The binder covers a mostly helical surface on a DUF982 domain-containing protein from Chelativorans, where nonpolar and small polar side chains lie among arginines and lysines, beside a short loop. The binder is a 91-residue miniprotein that initially meets this surface with its first two helices. All structures and binding outcomes here are computer predictions rather than measurements.

Target sequence: MENSSFEVPVTIFVGLGFPTSVSSVAEGYALLAEWPYSRRDRAHSIALKACRAALDGMIDAETARGTFVAFARKTGILIPEPVIAARQTKVLGRQVSA

Starting binder sequence: EEEEEEEEEEDNEEDLEELKREILEVLDELEENPDDDELFLELIVIVRIFLLTSGSDDSFHTLAVIREIAKSKSPSSKKKVIKMAKKILSQ

Predicted complex (target, then binder):
Amino acid sequence: MENSSFEVPVTIFVGLGFPTSVSSVAEGYALLAEWPYSRRDRAHSIALKACRAALDGMIDAETARGTFVAFARKTGILIPEPVIAARQTKVLGRQVSA
Amino acid sequence: EEEEEEEEEEDNEEDLEELKREILEVLDELEENPDDDELFLELIVIVRIFLLTSGSDDSFHTLAVIREIAKSKSPSSKKKVIKMAKKILSQ
Repeated sequence: MENSSFEVPVTIFVGLGFPTSVSSVAEGYALLAEWPYSRRDRAHSIALKACRAALDGMIDAETARGTFVAFARKTGILIPEPVIAARQTKVLGRQVSA
Repeated sequence: EEEEEEEEEEDNEEDLEELKREILEVLDELEENPDDDELFLELIVIVRIFLLTSGSDDSFHTLAVIREIAKSKSPSSKKKVIKMAKKILSQ
């Protein structure tokens, strides 16, 4: 159970104001499992499956870590792009043209 | 053995079908974006999970094809290997 630790923690920002350090497969799995279903995408699905597989001993923790990083980056919590996201938020009226 | 564990094998088959579908989706996207490292990582992981879940002894061959994609630096070379991977998976 304790063998699920990452060699290097993953730092993420979940919109609560402070970065969160994810140091293990179990921590990554818990975050992915509580992630809003309406915001789920393929990167989330793969990371969740990878963390579950690592908890089950099917793959190693560093492999699961890589998918978690990809999820965090694609979701924007690993590398926040506030300029792009804020720009879209500021101009919500552009989305109503659809 | 298959007779007694049909229900477990049916769940495993549903998981395998979902994984296969996700692999094919990633391959489709990777074919359009051959240099996308995050797509390639997603591919490596989901294929590994698929092979481990299925218990396939052919996991080395499928991983070797994925490694060839990673070695190919030109988009056209990657597209060729991606098409091969799609055929292997879709057999």

Each trial makes one change to the best design so far, which at first is the starting binder.

## Trial 1: Glu29Ile

Glu29, in the binder's first helix, forms a salt bridge with target Arg42. Is it correct to say that Glu29Ile outperforms the starting design?

Incorrect; it is predicted to underperform and is dropped. The variant has no reliable placement on the target, possibly because isoleucine cannot pair with the arginine's positive charge.

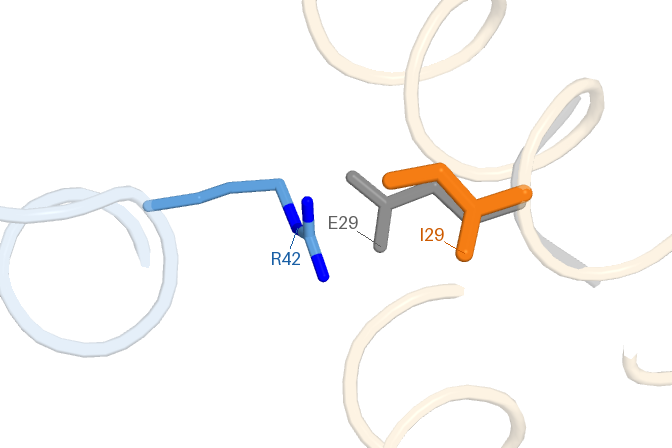
Glu29Ile is overlaid on the earlier pose, with the old side chain gray, the new one orange and target Arg42 blue. Only one of the repeated predictions is pictured each time, with dashes for its possible hydrogen bonds; the text counts only contacts that most of the models share.

## Trial 2: Glu42Leu

Binder Glu42, in the second helix, forms a salt bridge with target Arg42 and rests against target Ile46. Does Glu42Leu compromise binding?

Yes, predicted binding suffers, so glutamate stays. How this variant would dock is uncertain. A purely nonpolar side chain may be a poor fit so near the target's charged groups.

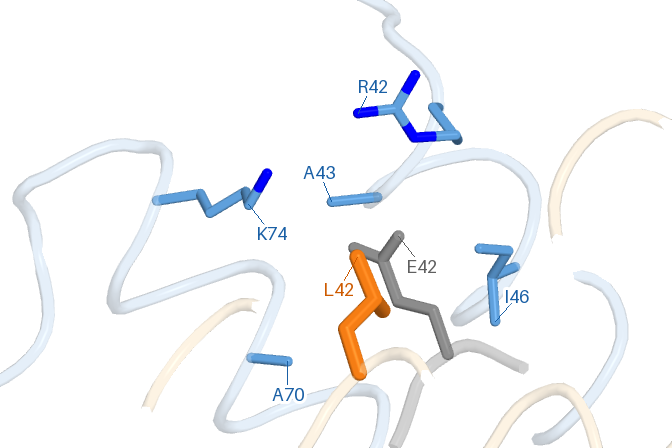
Glu42Leu is shown with target Arg42, Ala43, Ile46, Ala70 and Lys74.

## Trial 3: Glu18Gln

In the binder's first helix, Glu18 lies against target Lys49 and pairs with its charge. If you need a binder at least as good as the best design so far, does Glu18Gln clear that bar?

No, it is predicted to fall short and is set aside. No dependable bound arrangement emerges. Glutamine keeps the shape but removes the charge, which may matter in this particular design.

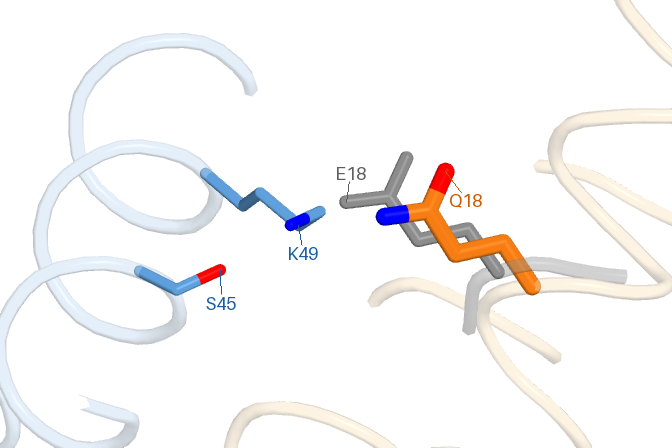
Glu18Gln is laid onto the earlier pose beside target Ser45 and Lys49.

## Trial 4: Ile49Ala

Binder Ile49, in the second helix, nestles against target Lys49, Ala50 and Ala53. Is it true that Ile49Ala improves on the best design so far?

It is not; modelled binding is worse, and isoleucine stays. The variant's contacts cannot be assigned reliably, but alanine's single methyl group probably leaves this nonpolar patch underfilled.

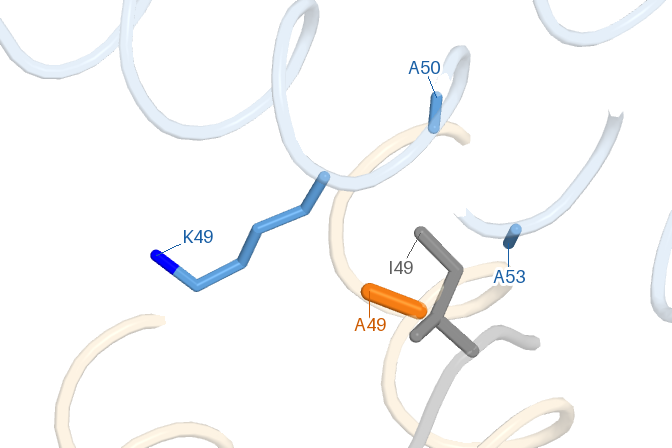
Ile49Ala is superimposed on the earlier pose with target Lys49, Ala50 and Ala53.

## Trial 5: Leu39Met

Leu39, in the binder's second helix, only grazes target Arg42 and Lys74. Does Leu39Met weaken binding?

Yes, it is predicted to, and it is discarded. The variant finds no convincing position on the target. Leucine's marginal contacts do not explain this loss.

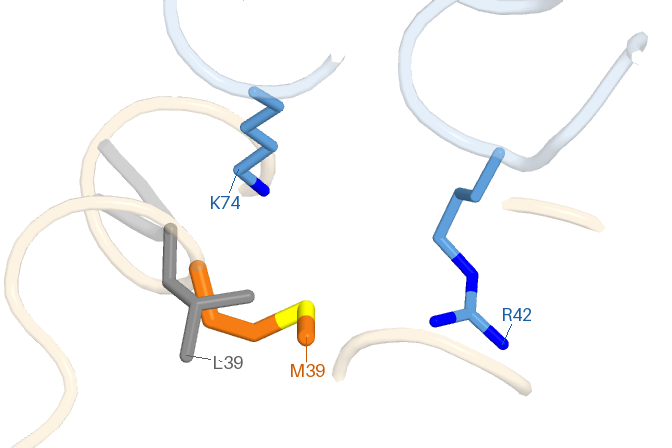
Leu39Met appears with target Arg42 and Lys74.

## Trial 6: Ile49Leu

Ile49Leu puts an isomer in place of the binder isoleucine that touches target Lys49, Ala50 and Ala53. Does it at least equal the best design so far?

No, its computed binding falls short, and isoleucine is retained. The bound arrangement is again uncertain. Since the two side chains share size and nonpolar character, the position of the branch probably matters to the fit.

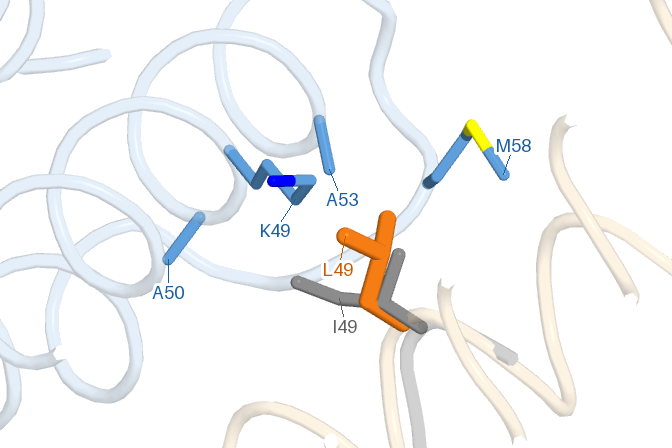
Ile49Leu is overlaid on the earlier pose with target Lys49, Ala50, Ala53 and Met58.

## Trial 7: Glu42Gln

Binder Glu42 pairs with target Arg42 and leans on target Ile46. Is it correct that Glu42Gln outperforms the best design so far?

Correct; it is predicted to bind better and is carried forward. Gln42 gives up the salt bridge, keeps target Ile46 and adds target Ala70, while binder Val45 loses contact with target Thr63. Given leucine's poorer result, this site seems to suit a polar but neutral group, perhaps because an amide is less costly to bury partly than a charge.

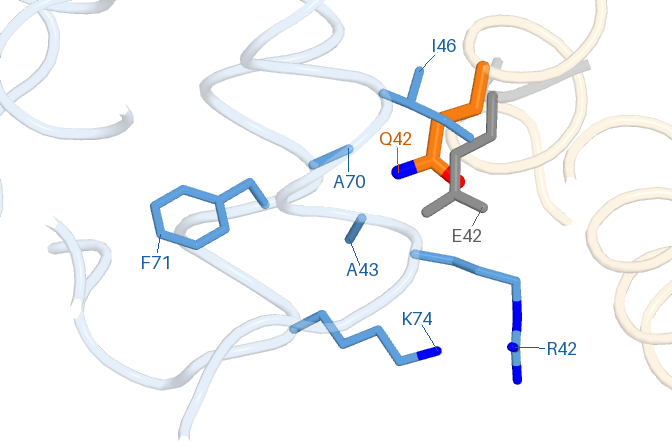
Glu42Gln is shown among target Arg42, Ala43, Ile46, Ala70, Phe71 and Lys74.

## Trial 8: Asp15Glu

Asp15, in the binder's first helix, makes no lasting contact with the target. Does Asp15Glu compromise binding relative to the design carrying Gln42?

No, the prediction is about the same, and the change is not adopted. Glu15 makes no lasting contact either, so lengthening the acid by one carbon probably leaves the interface undisturbed.

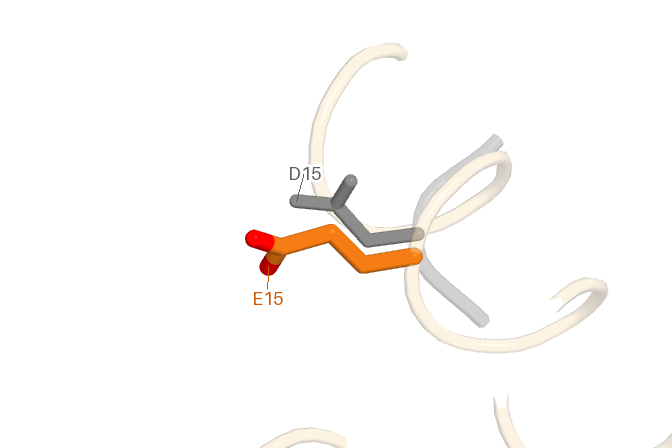
Asp15Glu is shown with no target residue near enough to draw.

## Trial 9: Val45Thr

Binder Val45, in the second helix, now sits against target Ala50 and Thr67. If the requirement is to lose no ground, does Val45Thr meet it?

Yes, it roughly matches the best design so far in predicted binding, though valine stays. Binder Thr45 touches target Thr63 and Thr67. Threonine has nearly valine's shape, and its hydroxyl is plausibly tolerated beside two other threonines.

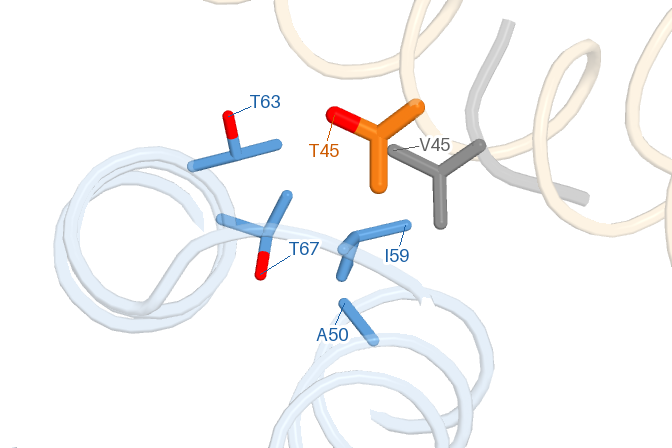
Val45Thr appears with target Ala50, Ile59, Thr63 and Thr67.

## Trial 10: Glu25Tyr

In the best design so far, Glu25 of the binder's first helix lies along target Arg42 and forms a salt bridge with it. Is it fair to say that Glu25Tyr binds better?

No; it is predicted to bind far worse and is rejected. The variant cannot be placed with any certainty. Loss of the charge pair is a likely cause, and the bulky ring may add to it.

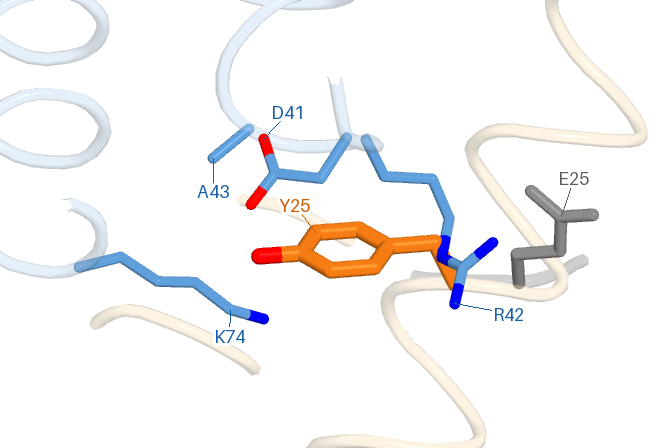
Glu25Tyr is laid onto the earlier pose with target Asp41, Arg42, Ala43 and Lys74.

## Trial 11: Glu25Lys

Glu25Lys reverses the charge of the same binder glutamate, a partner of target Arg42. Does it compromise binding?

Yes, predicted binding falls sharply, and glutamate remains. No trustworthy complex emerges. Lysine would be expected to repel the arginine, and together with the tyrosine result this suggests that the negative charge is what position 25 contributes.

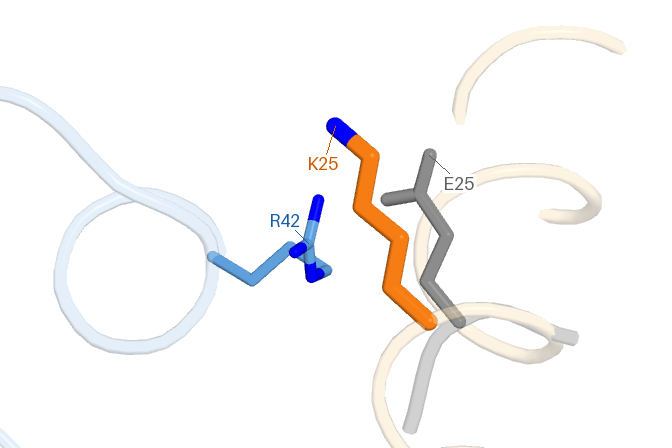
Glu25Lys is superimposed on the earlier pose beside target Arg42.

## Trial 12: Glu38Asp

Glu38, in the binder's second helix, touches target Ala70 and Arg73 and forms a salt bridge with the latter. Does Glu38Asp reach the standard of the best design so far?

Yes, it is predicted to surpass it, and Asp38 joins Gln42 in the design. Aspartate keeps the same partners and the salt bridge, so the contacts alone do not explain the gain. A shorter side chain might lose less freedom of motion on pairing.

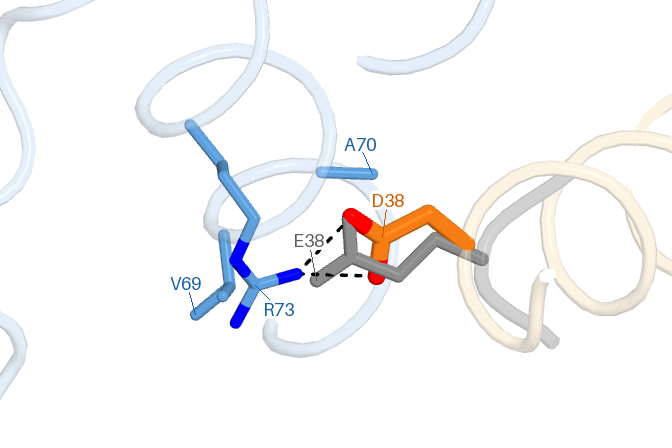
Glu38Asp is shown with target Val69, Ala70 and Arg73.

## Trial 13: Arg48Gln

Binder Arg48, in the second helix, rests on Ile59 in the target's loop. Is it correct that Arg48Gln outperforms the best design so far?

Correct; the predicted gain is large, and the change is kept. Gln48 still rests on target Ile59, and Arg67, in the binder's third helix, gains a hydrogen bond to the backbone of target Met58. Removing a long, positive side chain may let that other arginine approach the loop.

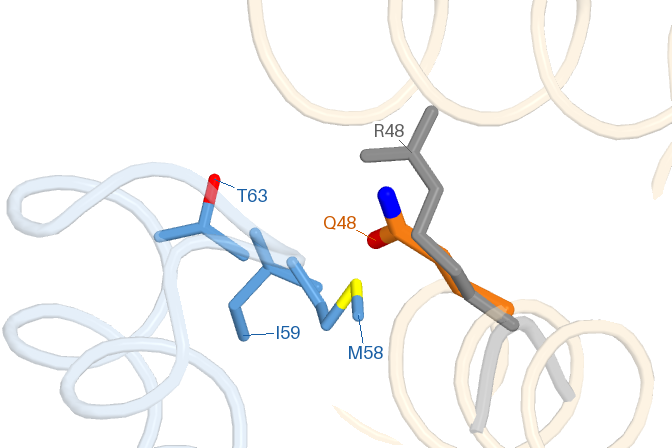
Arg48Gln appears with target Met58, Ile59 and Thr63.

## Trial 14: Ile49Phe

Binder Ile49 now contacts target Lys49 and Ala50. Does Ile49Phe impair binding?

Yes, modelled binding is far worse, so isoleucine stays. Phenylalanine keeps both partners and also reaches target Ala53, but neighbouring binder Gln48 loses its contact with target Ile59. The ring may be too bulky for the helix to sit closely, so an extra contact at one position need not make a better interface.

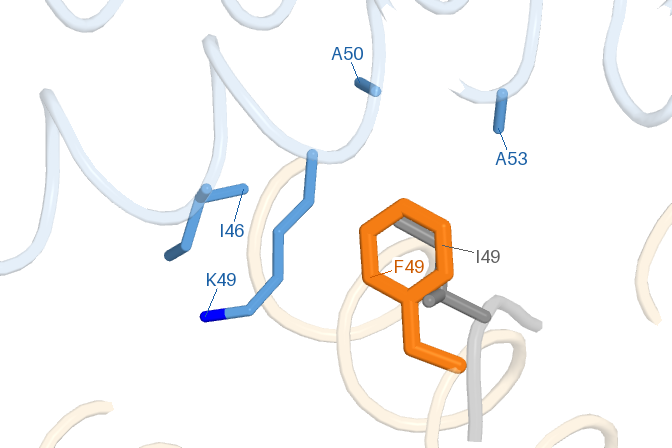
Ile49Phe is shown with target Ile46, Lys49, Ala50 and Ala53.

## Trial 15: Ser54Asp

Ser54, in the binder's second helix, has no consistent partner on the target. If you need to match the best design so far, will Ser54Asp do?

Yes, it is predicted to be about level, though it is not carried forward. Asp54 also lacks a consistent partner, which probably explains why the added charge makes little difference.

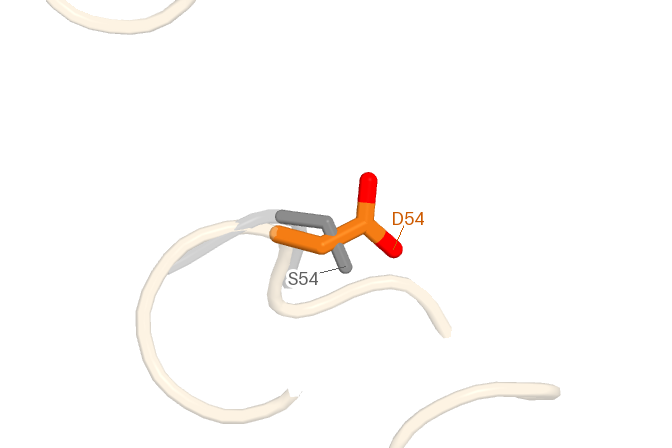
Ser54Asp is shown with the old binder laid onto the new pose and no target residue close enough to draw.

## Trial 16: Glu18His

Binder Glu18 now makes a hydrogen bond to target Ser45 and a salt bridge with target Lys49. Is it correct to say that Glu18His outperforms the best design so far?

Incorrect; predicted performance is on par, and glutamate stays. His18 only brushes those two residues, and binder Arg67 loses its hydrogen bond to target Met58. The contacts do not explain the tie. Glu18Gln hurt the starting design, so either histidine is a better substitute or the improved interface depends less on this position. The result also cautions against crediting the Arg67 bond alone for the gain from Arg48Gln.

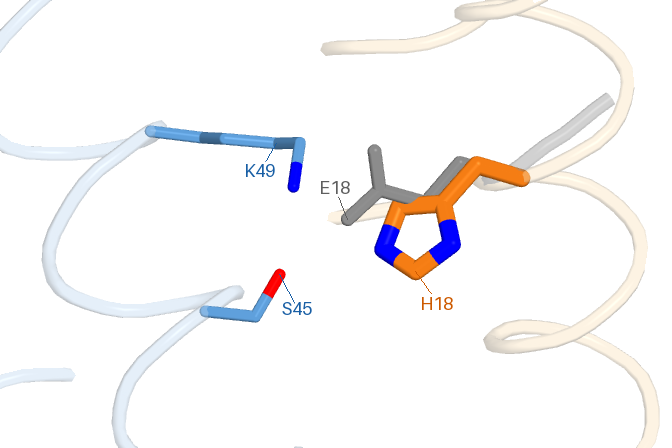
Glu18His appears beside target Ser45 and Lys49.

## The resulting design

The best design overall carries Glu38Asp, Glu42Gln and Arg48Gln, and is predicted to bind far better than the starting one.

Final binder sequence: EEEEEEEEEEDNEEDLEELKREILEVLDELEENPDDDDLFLQLIVIVQIFLLTSGSDDSFHTLAVIREIAKSKSPSSKKKVIKMAKKILSQ

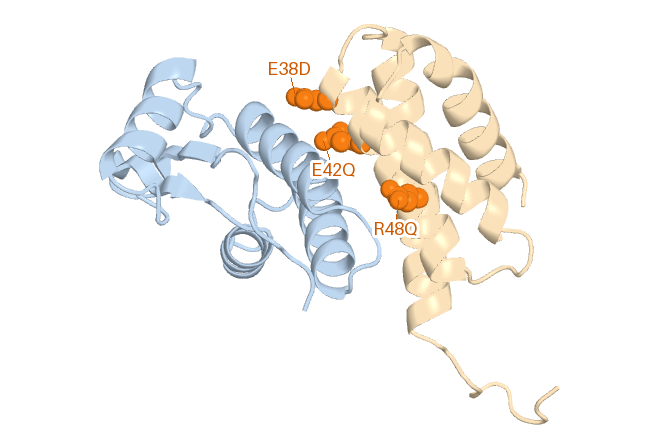
The whole final complex shows the target in pale blue and the binder in pale orange, with side chains that differ from the start as orange spheres.

## What this target wants

The predictions favor an acidic first helix facing the target's positive side chains. Binder Glu25 and Glu29 pair with target Arg42, and every replacement tried for them lowers predicted binding, most sharply at position 25. Binder Glu18 and the untested Glu22 engage target Ser45 and Lys49, although the final design tolerates histidine at 18.

Along the binder's second helix, they favor a short acid at 38 for target Arg73, and neutral glutamines at 42, against target Ile46 and Ala70, and at 48, against target Ile59. Position 45 accepts either valine or threonine, whereas 49 prefers isoleucine to the smaller, larger and differently branched alternatives tried.

They argue against removing the acids at binder positions 25 and 29, reshaping Ile49, or placing leucine at 42 or methionine at 39. The changes tried away from the interface, at 15 and 54, bring no predicted benefit.